Researcher: How does an antibody grip a surface where an arginine and several glutamates sit beside exposed nonpolar side chains? That is the problem posed by this DUF1653 domain-containing protein from Gammaproteobacteria.

The target is: MLKTGTYQHFKGNYYQVLHIGRHSETEEYMVVYHPADNKEDIWLRPLTMFDETIERDGKMLKRFSFVKP

The starting Fv is: VH: EVQLVQSGAEVKKPGASVKVSCKASGYTFTDHSIHWVRQAPGQGLEWIGGIRPAYGVTKYRQKFQGRVTMTADTSTSTVYMELSSLRSEDTAVYYCARGNIIVRGKGVTMVLDVWGQGTLVTVSS VL: DVQVTQSPSSLSASVGDRVTITCRSSQSVLEIFGRYALSWYLHKPGKAPQLLIYEASTRASGVPDRFSGSGSGTDFTLTISSLQPEDFATYYCMQDDNPSFTFGQGTKVEIK

Co-folded model of the target and the binder:
Amino acid sequence: MLKTGTYQHFKGNYYQVLHIGRHSETEEYMVVYHPADNKEDIWLRPLTMFDETIERDGKMLKRFSFVKP
Amino acid sequence: EVQLVQSGAEVKKPGASVKVSCKASGYTFTDHSIHWVRQAPGQGLEWIGGIRPAYGVTKYRQKFQGRVTMTADTSTSTVYMELSSLRSEDTAVYYCARGNIIVRGKGVTMVLDVWGQGTLVTVSS
Amino acid sequence: DVQVTQSPSSLSASVGDRVTITCRSSQSVLEIFGRYALSWYLHKPGKAPQLLIYEASTRASGVPDRFSGSGSGTDFTLTISSLQPEDFATYYCMQDDNPSFTFGQGTKVEIK
């Protein structure tokens, strides 16, 4: 379940998720977000990549973790 | 009236290929995706993949990757699904269905709102 | 891979009965602004499948109001409040698990 709000990347940086849309050609879900400290720096990432689980130091963790609305 | 009309039944031997057509009418063909779903005897529905005809962009369920090819001909408003290296377990009724993106407020969801009549593909020795 | 399990796999019922079918996914169904990417389909032998419910709880055009859907997260329910003769069919839920779609195994509703 993806919500708009504040997320923390596994490296520690924070991001704001603004919206979820669809890529007009592929119909994939796309996450619209920006770094917490720069709201004008708008990024897009496929939902599958945003919501994926990664391995770091032998542990499995989310690439982005929901923090708060 | 939105309609999807599929080609007729096919009988194939193991190792062959089959190509099923799905002709669309009653809507703007390039505005919607087309998806393929099959039902083997005694089994439930299984999604195979889909195509965006306007762009030729495809997506396939992993188990079919490498054996399935979907194409579209916008001049005839027709989508094709070709399945190769057929096996007996590929015996099924194959349906095409229109993908419709439901927009309510700030979100989008996909449904399969119009279905073709189905095409029986039988794979036997 | 997402796995979607319906319960029961089959049931027998009489005209007028209340029927409840559940759909449970191994992964949370995508929720966008309170709308779940889960739909319900009806399938009769020899006929094409037919959309009944989308976004977990919204009836498709022309679907009688005896059909209702509910649920959240991983657990969803289709209810037929008073079963009619035309409702004997197999029912499927489908999850949009981006980029794929996954159907439940189906629930066959038979006349008792």
């Amino acid at each position: 379940m993806l919500k708009t709000g504040t997320y923390q990347h596994f490296k520690g940086n924070y991001y704001q998720v603004l919206h979820i849309g669809r890529h007009s050609e592929t119909e994939e879900y796309m996450v619209v977000y920006h770094p917490a400290d720069n709201k004008e720096d708008i990024w897009l990432r496929p939902l599958t990549m945003f919501d994926e689980t990664i391995e770091r130091d032998g542990k499995m963790l989310k690439r982005f973790s929901f923090v708060k609305p | 009236e939105v309609q999807l009309v599929q080609s007729g039944a096919e009988v194939k031997k193991p190792g062959a290929s089959v190509k099923v057509s799905c002709k669309a009418s009653g809507y703007t063909f390039t505005d919607h995706s087309i998806h393929w779903v099959r039902q083997a005897p005694g089994q439930g529905l299984e999604w195979i993949g889909g195509i965006r005809p306007a762009y030729g962009v495809t997506k396939y369920r992993q188990k079919f990757q490498g054996r399935v090819t979907m194409t579209a001909d916008t001049s005839t408003s027709t989508v094709y699904m070709e399945l190769s290296s057929l096996r007996s377990e590929d015996t099924a009724v194959y349906y095409c269905a229109r993908g419709n993106i439901i927009v309510r407020g700030k979100g989008v969801t996909m449904v399969l709102d119009v279905w073709g009549q189905g095409t029986l593909v039988t794979v036997s020795s | 891979d997402v796995q979607v399990t319906q319960s029961p796999s089959s049931l027998s019922a009489s005209v007028g009965d209340r029927v409840t079918i559940t759909c449970r996914s191994s992964q949370s169904v995508l929720e966008i602004f309170g709308r779940y990417a889960l739909s319900w389909y009806l399938h009769k032998p020899g006929k094409a499948p037919q959309l009944l419910i989308y976004e977990a709880s919204t009836r498709a055009s022309g679907v009688p109001d005896r059909f209702s859907g509910s649920g959240s997260g991983t657990d969803f329910t289709l209810t037929i409040s008073s079963l009619q003769p035309e409702d004997f069919a197999t029912y499927y839920c489908m999850q949009d698990d981006n980029p794929s779609f996954t159907f439940g195994q189906g629930t066959k509703v038979e006349i008792k």

Modeller: Every structure and binding effect here comes from computational prediction, with nothing measured. H: and L: mark the antibody's heavy and light chains, target residues have no prefix, and numbering runs sequentially along each chain.

Researcher: Take H:R52→Y, L:D96→Q and L:P99→S. The arginine bonds to the S24 backbone and pairs with E27, the aspartate pairs with R22 and bonds to Y29, and the proline has no stable contact.

Modeller: This candidate is predicted to impair binding. It has no reliable placement, plausibly because two salt bridges lose their antibody partners.

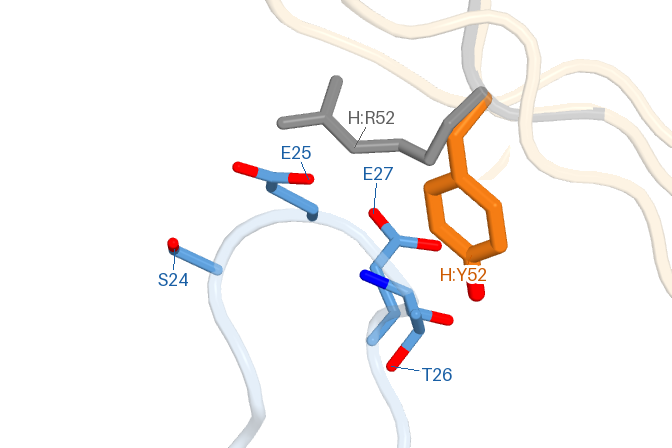
H:R52→Y is overlaid on the earlier pose near S24 and E27, with the old side chain gray, the new orange and target residues blue. The close-ups each come from a single predicted structure, whose polar contacts are dashed; the description keeps to bonds found in a majority of the models.

Researcher: What about H:I101→F, L:A37→M and L:D96→E? The isoleucine rests on R22 and E27, the alanine grazes Y29, and the aspartate holds R22 and Y29.

Modeller: Predicted binding is about the same, so the start remains the working design. The replacements keep the same partners, which may explain it, although the glutamate adds packing against Y29.

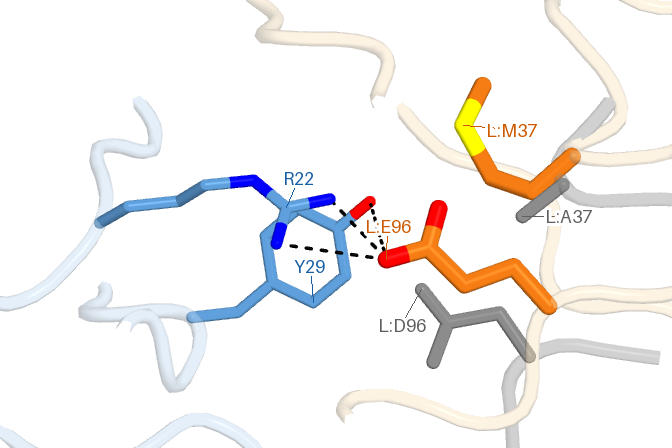
L:D96→E and L:A37→M are shown with R22 and Y29.

Researcher: And L:S28→N, where the serine has no regular partner?

Modeller: Little change is predicted, and it is set aside. Asparagine finds no partner either, while H:V108 loses its packing on Y29.

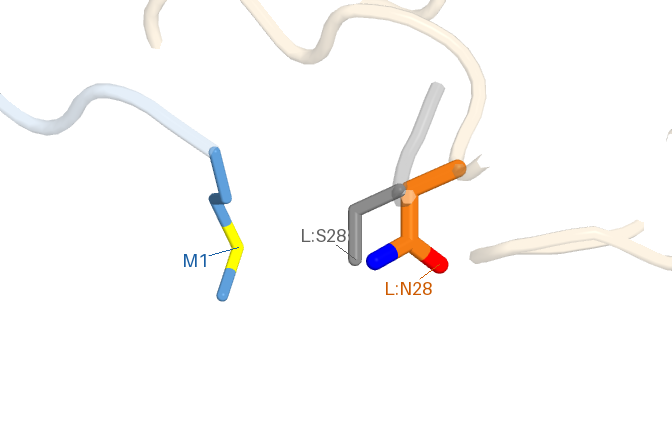
L:S28→N is shown with M1.

Researcher: Consider H:V57→I, L:A37→M and L:P99→A. The valine touches T26, the alanine grazes Y29, and the proline holds nothing.

Modeller: A predicted gain, and this becomes the working design. H:I57 spans E25 and T26, L:M37 meets Y29, and L:A99 reaches E27 and E28. Elsewhere H:K59 pairs with E28 and L:F33 reaches V17, though L:N98 stops packing against Y29. Broader coverage of the acidic stretch may help, but no single substitution can be credited.

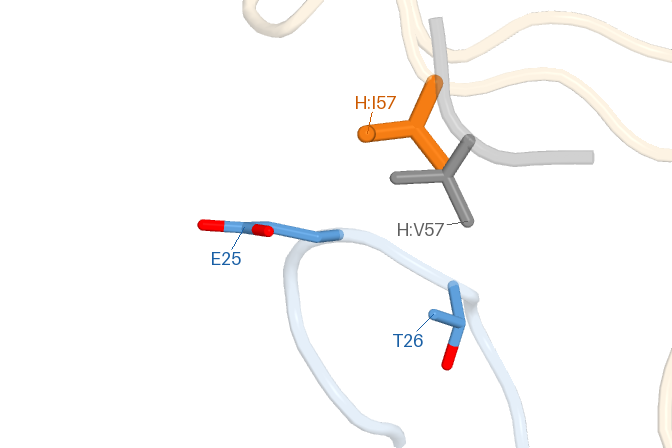
H:V57→I is shown with E25 and T26.

Researcher: What of L:L30→N, L:I32→L and L:F33→P? The leucine touches Y29, and the isoleucine I20 and Y29. The phenylalanine lies across L2, K3, T4, V17, H19 and I20, and shares a backbone hydrogen bond with L2.

Modeller: It is expected to be a far weaker binder, and no dependable pose emerges. Proline lacks both the aromatic ring and a backbone NH, making it a likely contributor.

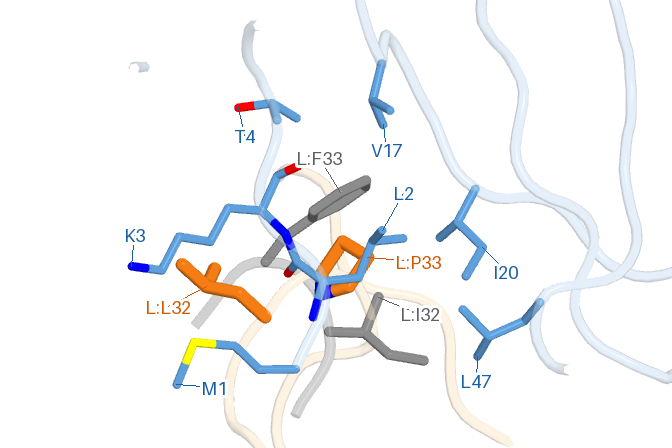
L:F33→P and L:I32→L are overlaid on the earlier pose near L2, V17, I20 and L47.

Researcher: And H:R52→P, L:I32→L and L:D96→N? Their current partners are S24 and E27, I20 and Y29, and R22 and Y29, respectively.

Modeller: A large predicted loss, with the placement uncertain. Removing the charges facing E27 and R22 probably hurts, and proline may distort the heavy-chain loop.

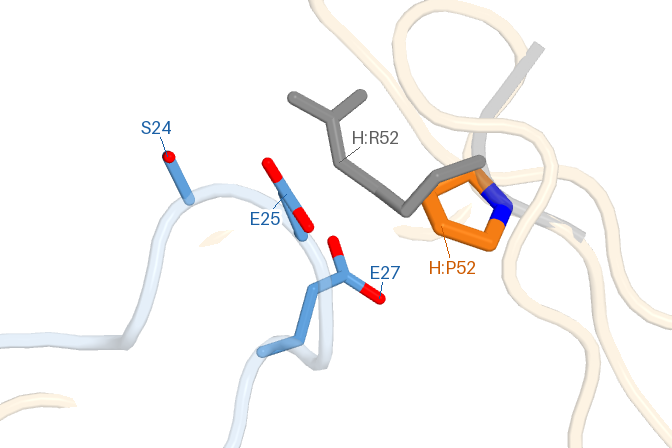
H:R52→P is overlaid on the earlier pose near S24, E25 and E27.

Researcher: How does L:E31→L fare? The glutamate touches M1 and bonds backbone to backbone with L2.

Modeller: It is predicted to impair binding. Both contacts survive, so they do not explain the result, although H:V108 loses a backbone hydrogen bond to Y29.

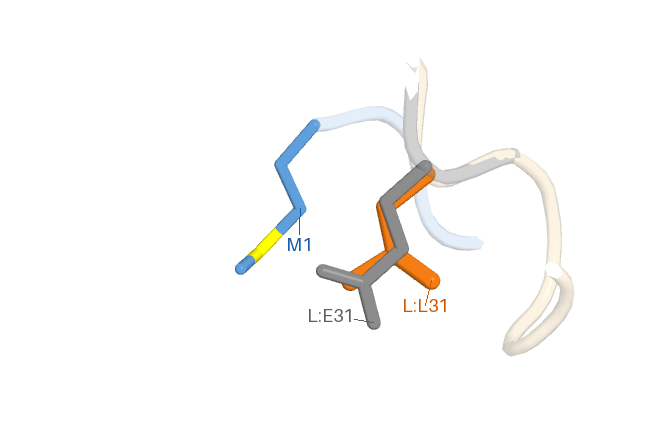
L:E31→L is shown with M1.

Researcher: And L:N98→T? The asparagine lies against E28 and hydrogen-bonds to the Y29 backbone.

Modeller: The predicted loss is large, and no trustworthy pose remains. Threonine is shorter and branches near the backbone, so it may be unable to reproduce the amide's fit.

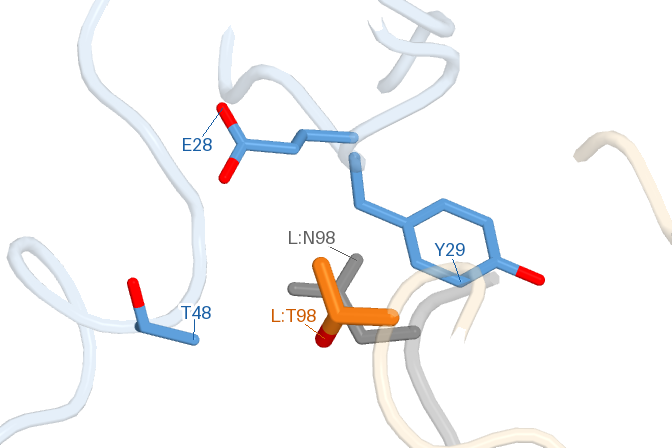
L:N98→T is shown with E28, Y29 and T48.

Researcher: What about L:A99→N, where alanine touches E27 and E28?

Modeller: Predicted binding holds level, so alanine stays. Asparagine keeps E27 and trades E28 for a bond to the T26 backbone, while H:R52 regains its E27 salt bridge. The changes may offset each other.

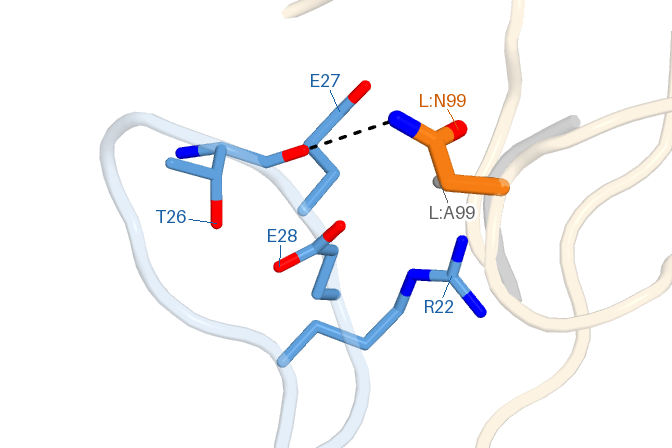
L:A99→N is shown with T26, E27 and E28.

Researcher: And H:R52→H, replacing the arginine that contacts the S24 backbone and E27?

Modeller: This is predicted to impair binding severely, leaving no reliable pose. Histidine is shorter and mostly neutral, suggesting that this acidic patch needs arginine's reach and charge. The tyrosine and proline candidates fit that reading.

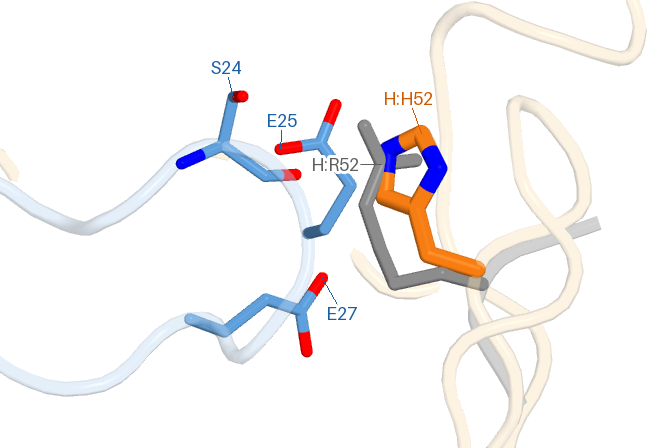
H:R52→H is shown with S24, E25 and E27.

Researcher: What does L:D96→E do alone? The aspartate still pairs with R22 and bonds to Y29.

Modeller: It is predicted to improve binding and joins the working design. Glutamate keeps both interactions and adds packing against Y29. H:R52 regains its E27 salt bridge, H:I101 touches E27, and the H:V108 backbone bond moves from Y29 to R22. The extra methylene may improve the fit, though the earlier level result suggests that the benefit depends on the other residues present.

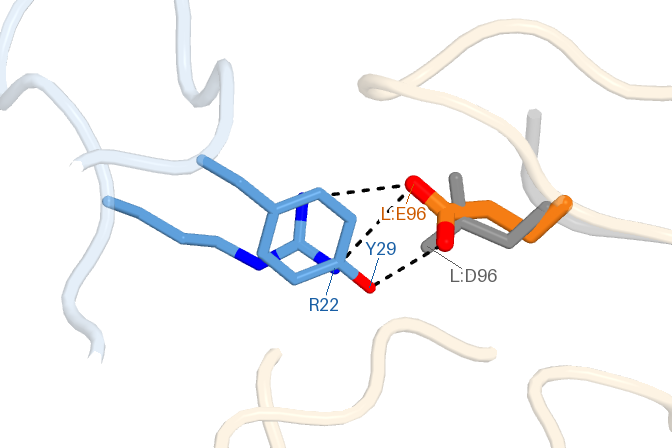
L:D96→E is shown with R22 and Y29.

Researcher: Consider H:I57→V, H:G105→D and L:A99→P. The isoleucine now touches E25, the alanine E27, and the glycine nothing consistently.

Modeller: A predicted loss. Valine touches E25 and T26, but neither aspartate nor proline engages the target, and packing is lost elsewhere at R22, E28 and Y29. Proline may constrain its loop unfavorably, though its effect is not isolated.

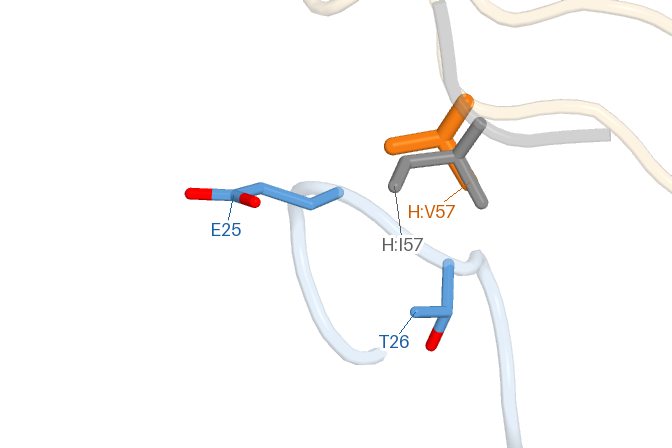
H:I57→V is shown with E25 and T26.

Researcher: And H:G99→A, H:I101→F and H:M110→L? The glycine has no lasting contact, while the other two rest on R22 and E27.

Modeller: It is expected to be a much weaker binder. Alanine stays unengaged, phenylalanine keeps both partners, and leucine keeps only R22. H:V108 loses its R22 bond and Y29 packing, and H:K106 its bond to L18. The new shapes may shift the whole loop.

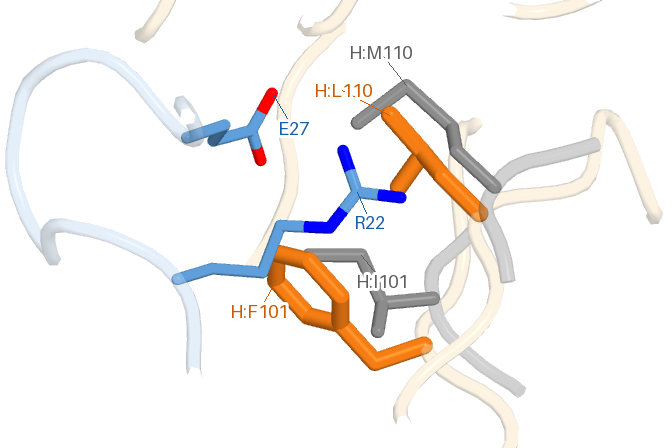
H:I101→F and H:M110→L are shown with R22 and E27.

Researcher: What about H:K106→G, L:T58→V and L:N98→P? The lysine contacts H19 and the L18 backbone, the asparagine E28 and the Y29 backbone, and the threonine has no regular partner.

Modeller: They are predicted to impair binding. Glycine only brushes I20, valine stays unengaged, and proline touches T48 instead. The E28 salt bridge and some packing at R22 and E27 disappear. Losing both bonds to the target's backbone plausibly contributes.

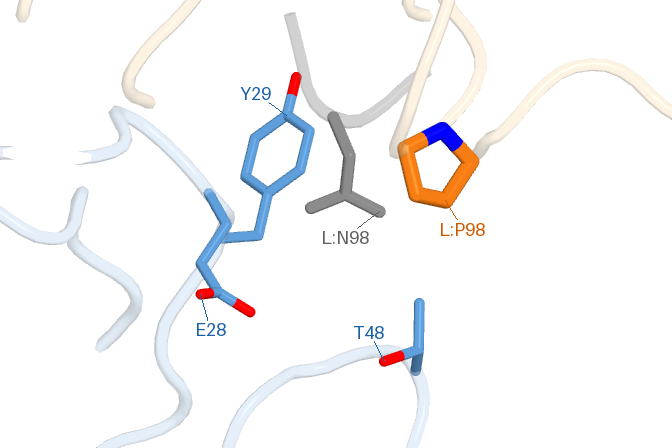
L:N98→P is shown with E28, Y29 and T48.

Researcher: And H:G99→A, H:M110→L and L:T58→V? Only the methionine has stable contacts, with R22 and E27.

Modeller: A predicted loss. Leucine again misses E27, and the other two stay unengaged. The H:R52 salt bridge goes, as does packing of H:I101 on E27 and H:V108 on R22. Methionine's flexible length may matter, but its replacement always comes with H:G99→A, so either could be responsible.

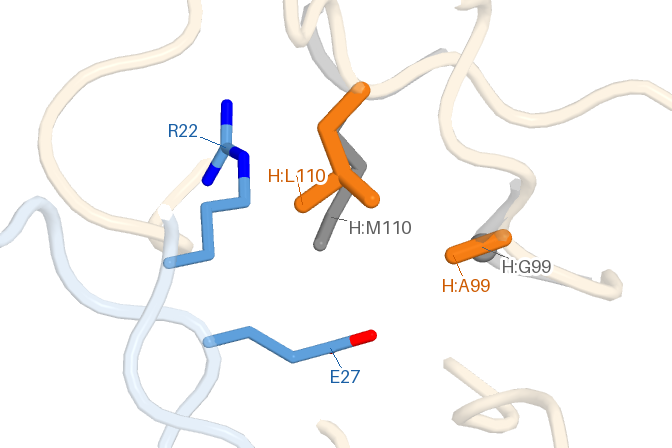
H:M110→L and H:G99→A are shown with R22 and E27.

Researcher: What of H:Y55→F, H:G105→D and H:G107→N? The tyrosine rests on E25, and neither glycine has a lasting contact.

Modeller: This is expected to be a stronger binder and becomes the working design. Phenylalanine keeps E25, suggesting the hydroxyl is dispensable. Aspartate has no partner and asparagine just brushes I20, while H:K106 releases L18 and H19, and H:I101 releases E27. These contacts do not explain the gain.

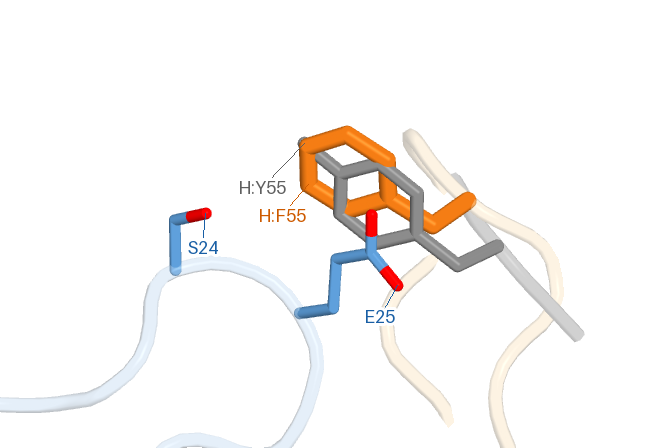
H:Y55→F is shown with S24 and E25.

Researcher: Which design comes out best overall?

Modeller: That one, with this sequence: VH: EVQLVQSGAEVKKPGASVKVSCKASGYTFTDHSIHWVRQAPGQGLEWIGGIRPAFGITKYRQKFQGRVTMTADTSTSTVYMELSSLRSEDTAVYYCARGNIIVRDKNVTMVLDVWGQGTLVTVSS VL: DVQVTQSPSSLSASVGDRVTITCRSSQSVLEIFGRYMLSWYLHKPGKAPQLLIYEASTRASGVPDRFSGSGSGTDFTLTISSLQPEDFATYYCMQEDNASFTFGQGTKVEIK

It carries H:Y55→F, H:V57→I, H:G105→D, H:G107→N, L:A37→M, L:D96→E and L:P99→A. It is expected to be a far stronger binder than the start, with moderate confidence in the modelled interface.

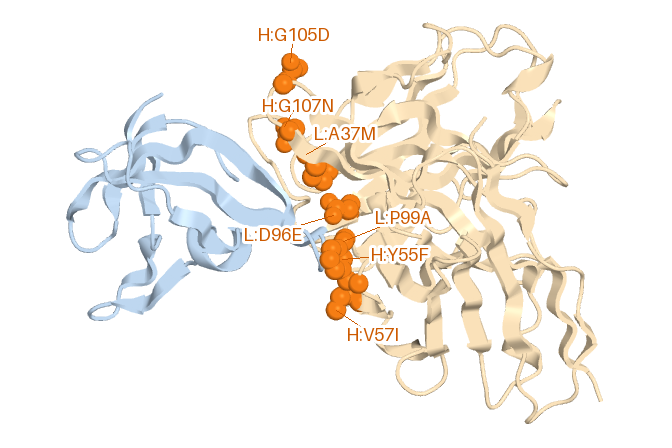
The final complex has the target pale blue, the binder pale orange, and side chains that differ from the start as orange spheres.

Researcher: So what does this target want from a binder?

Modeller: The predictions favor long, complementary charges: arginine at H:52 for E27 and the S24 backbone, glutamate at L:96 for R22 and Y29, and a supporting lysine at H:59 for E28. They favor asparagine at L:98 for the Y29 backbone, with alanine or asparagine at L:99. Nonpolar packing surrounds these bonds, with L:I32 and L:F33 covering the patch around I20, H:I101, H:V108 and H:M110 against R22, and H:F55 and H:I57 against E25.

Single substitutions argue against histidine at H:52, threonine at L:98 and leucine at L:31. Less directly, the combined ones argue against neutralizing L:96, shortening H:M110, or placing proline at the loops' contact positions.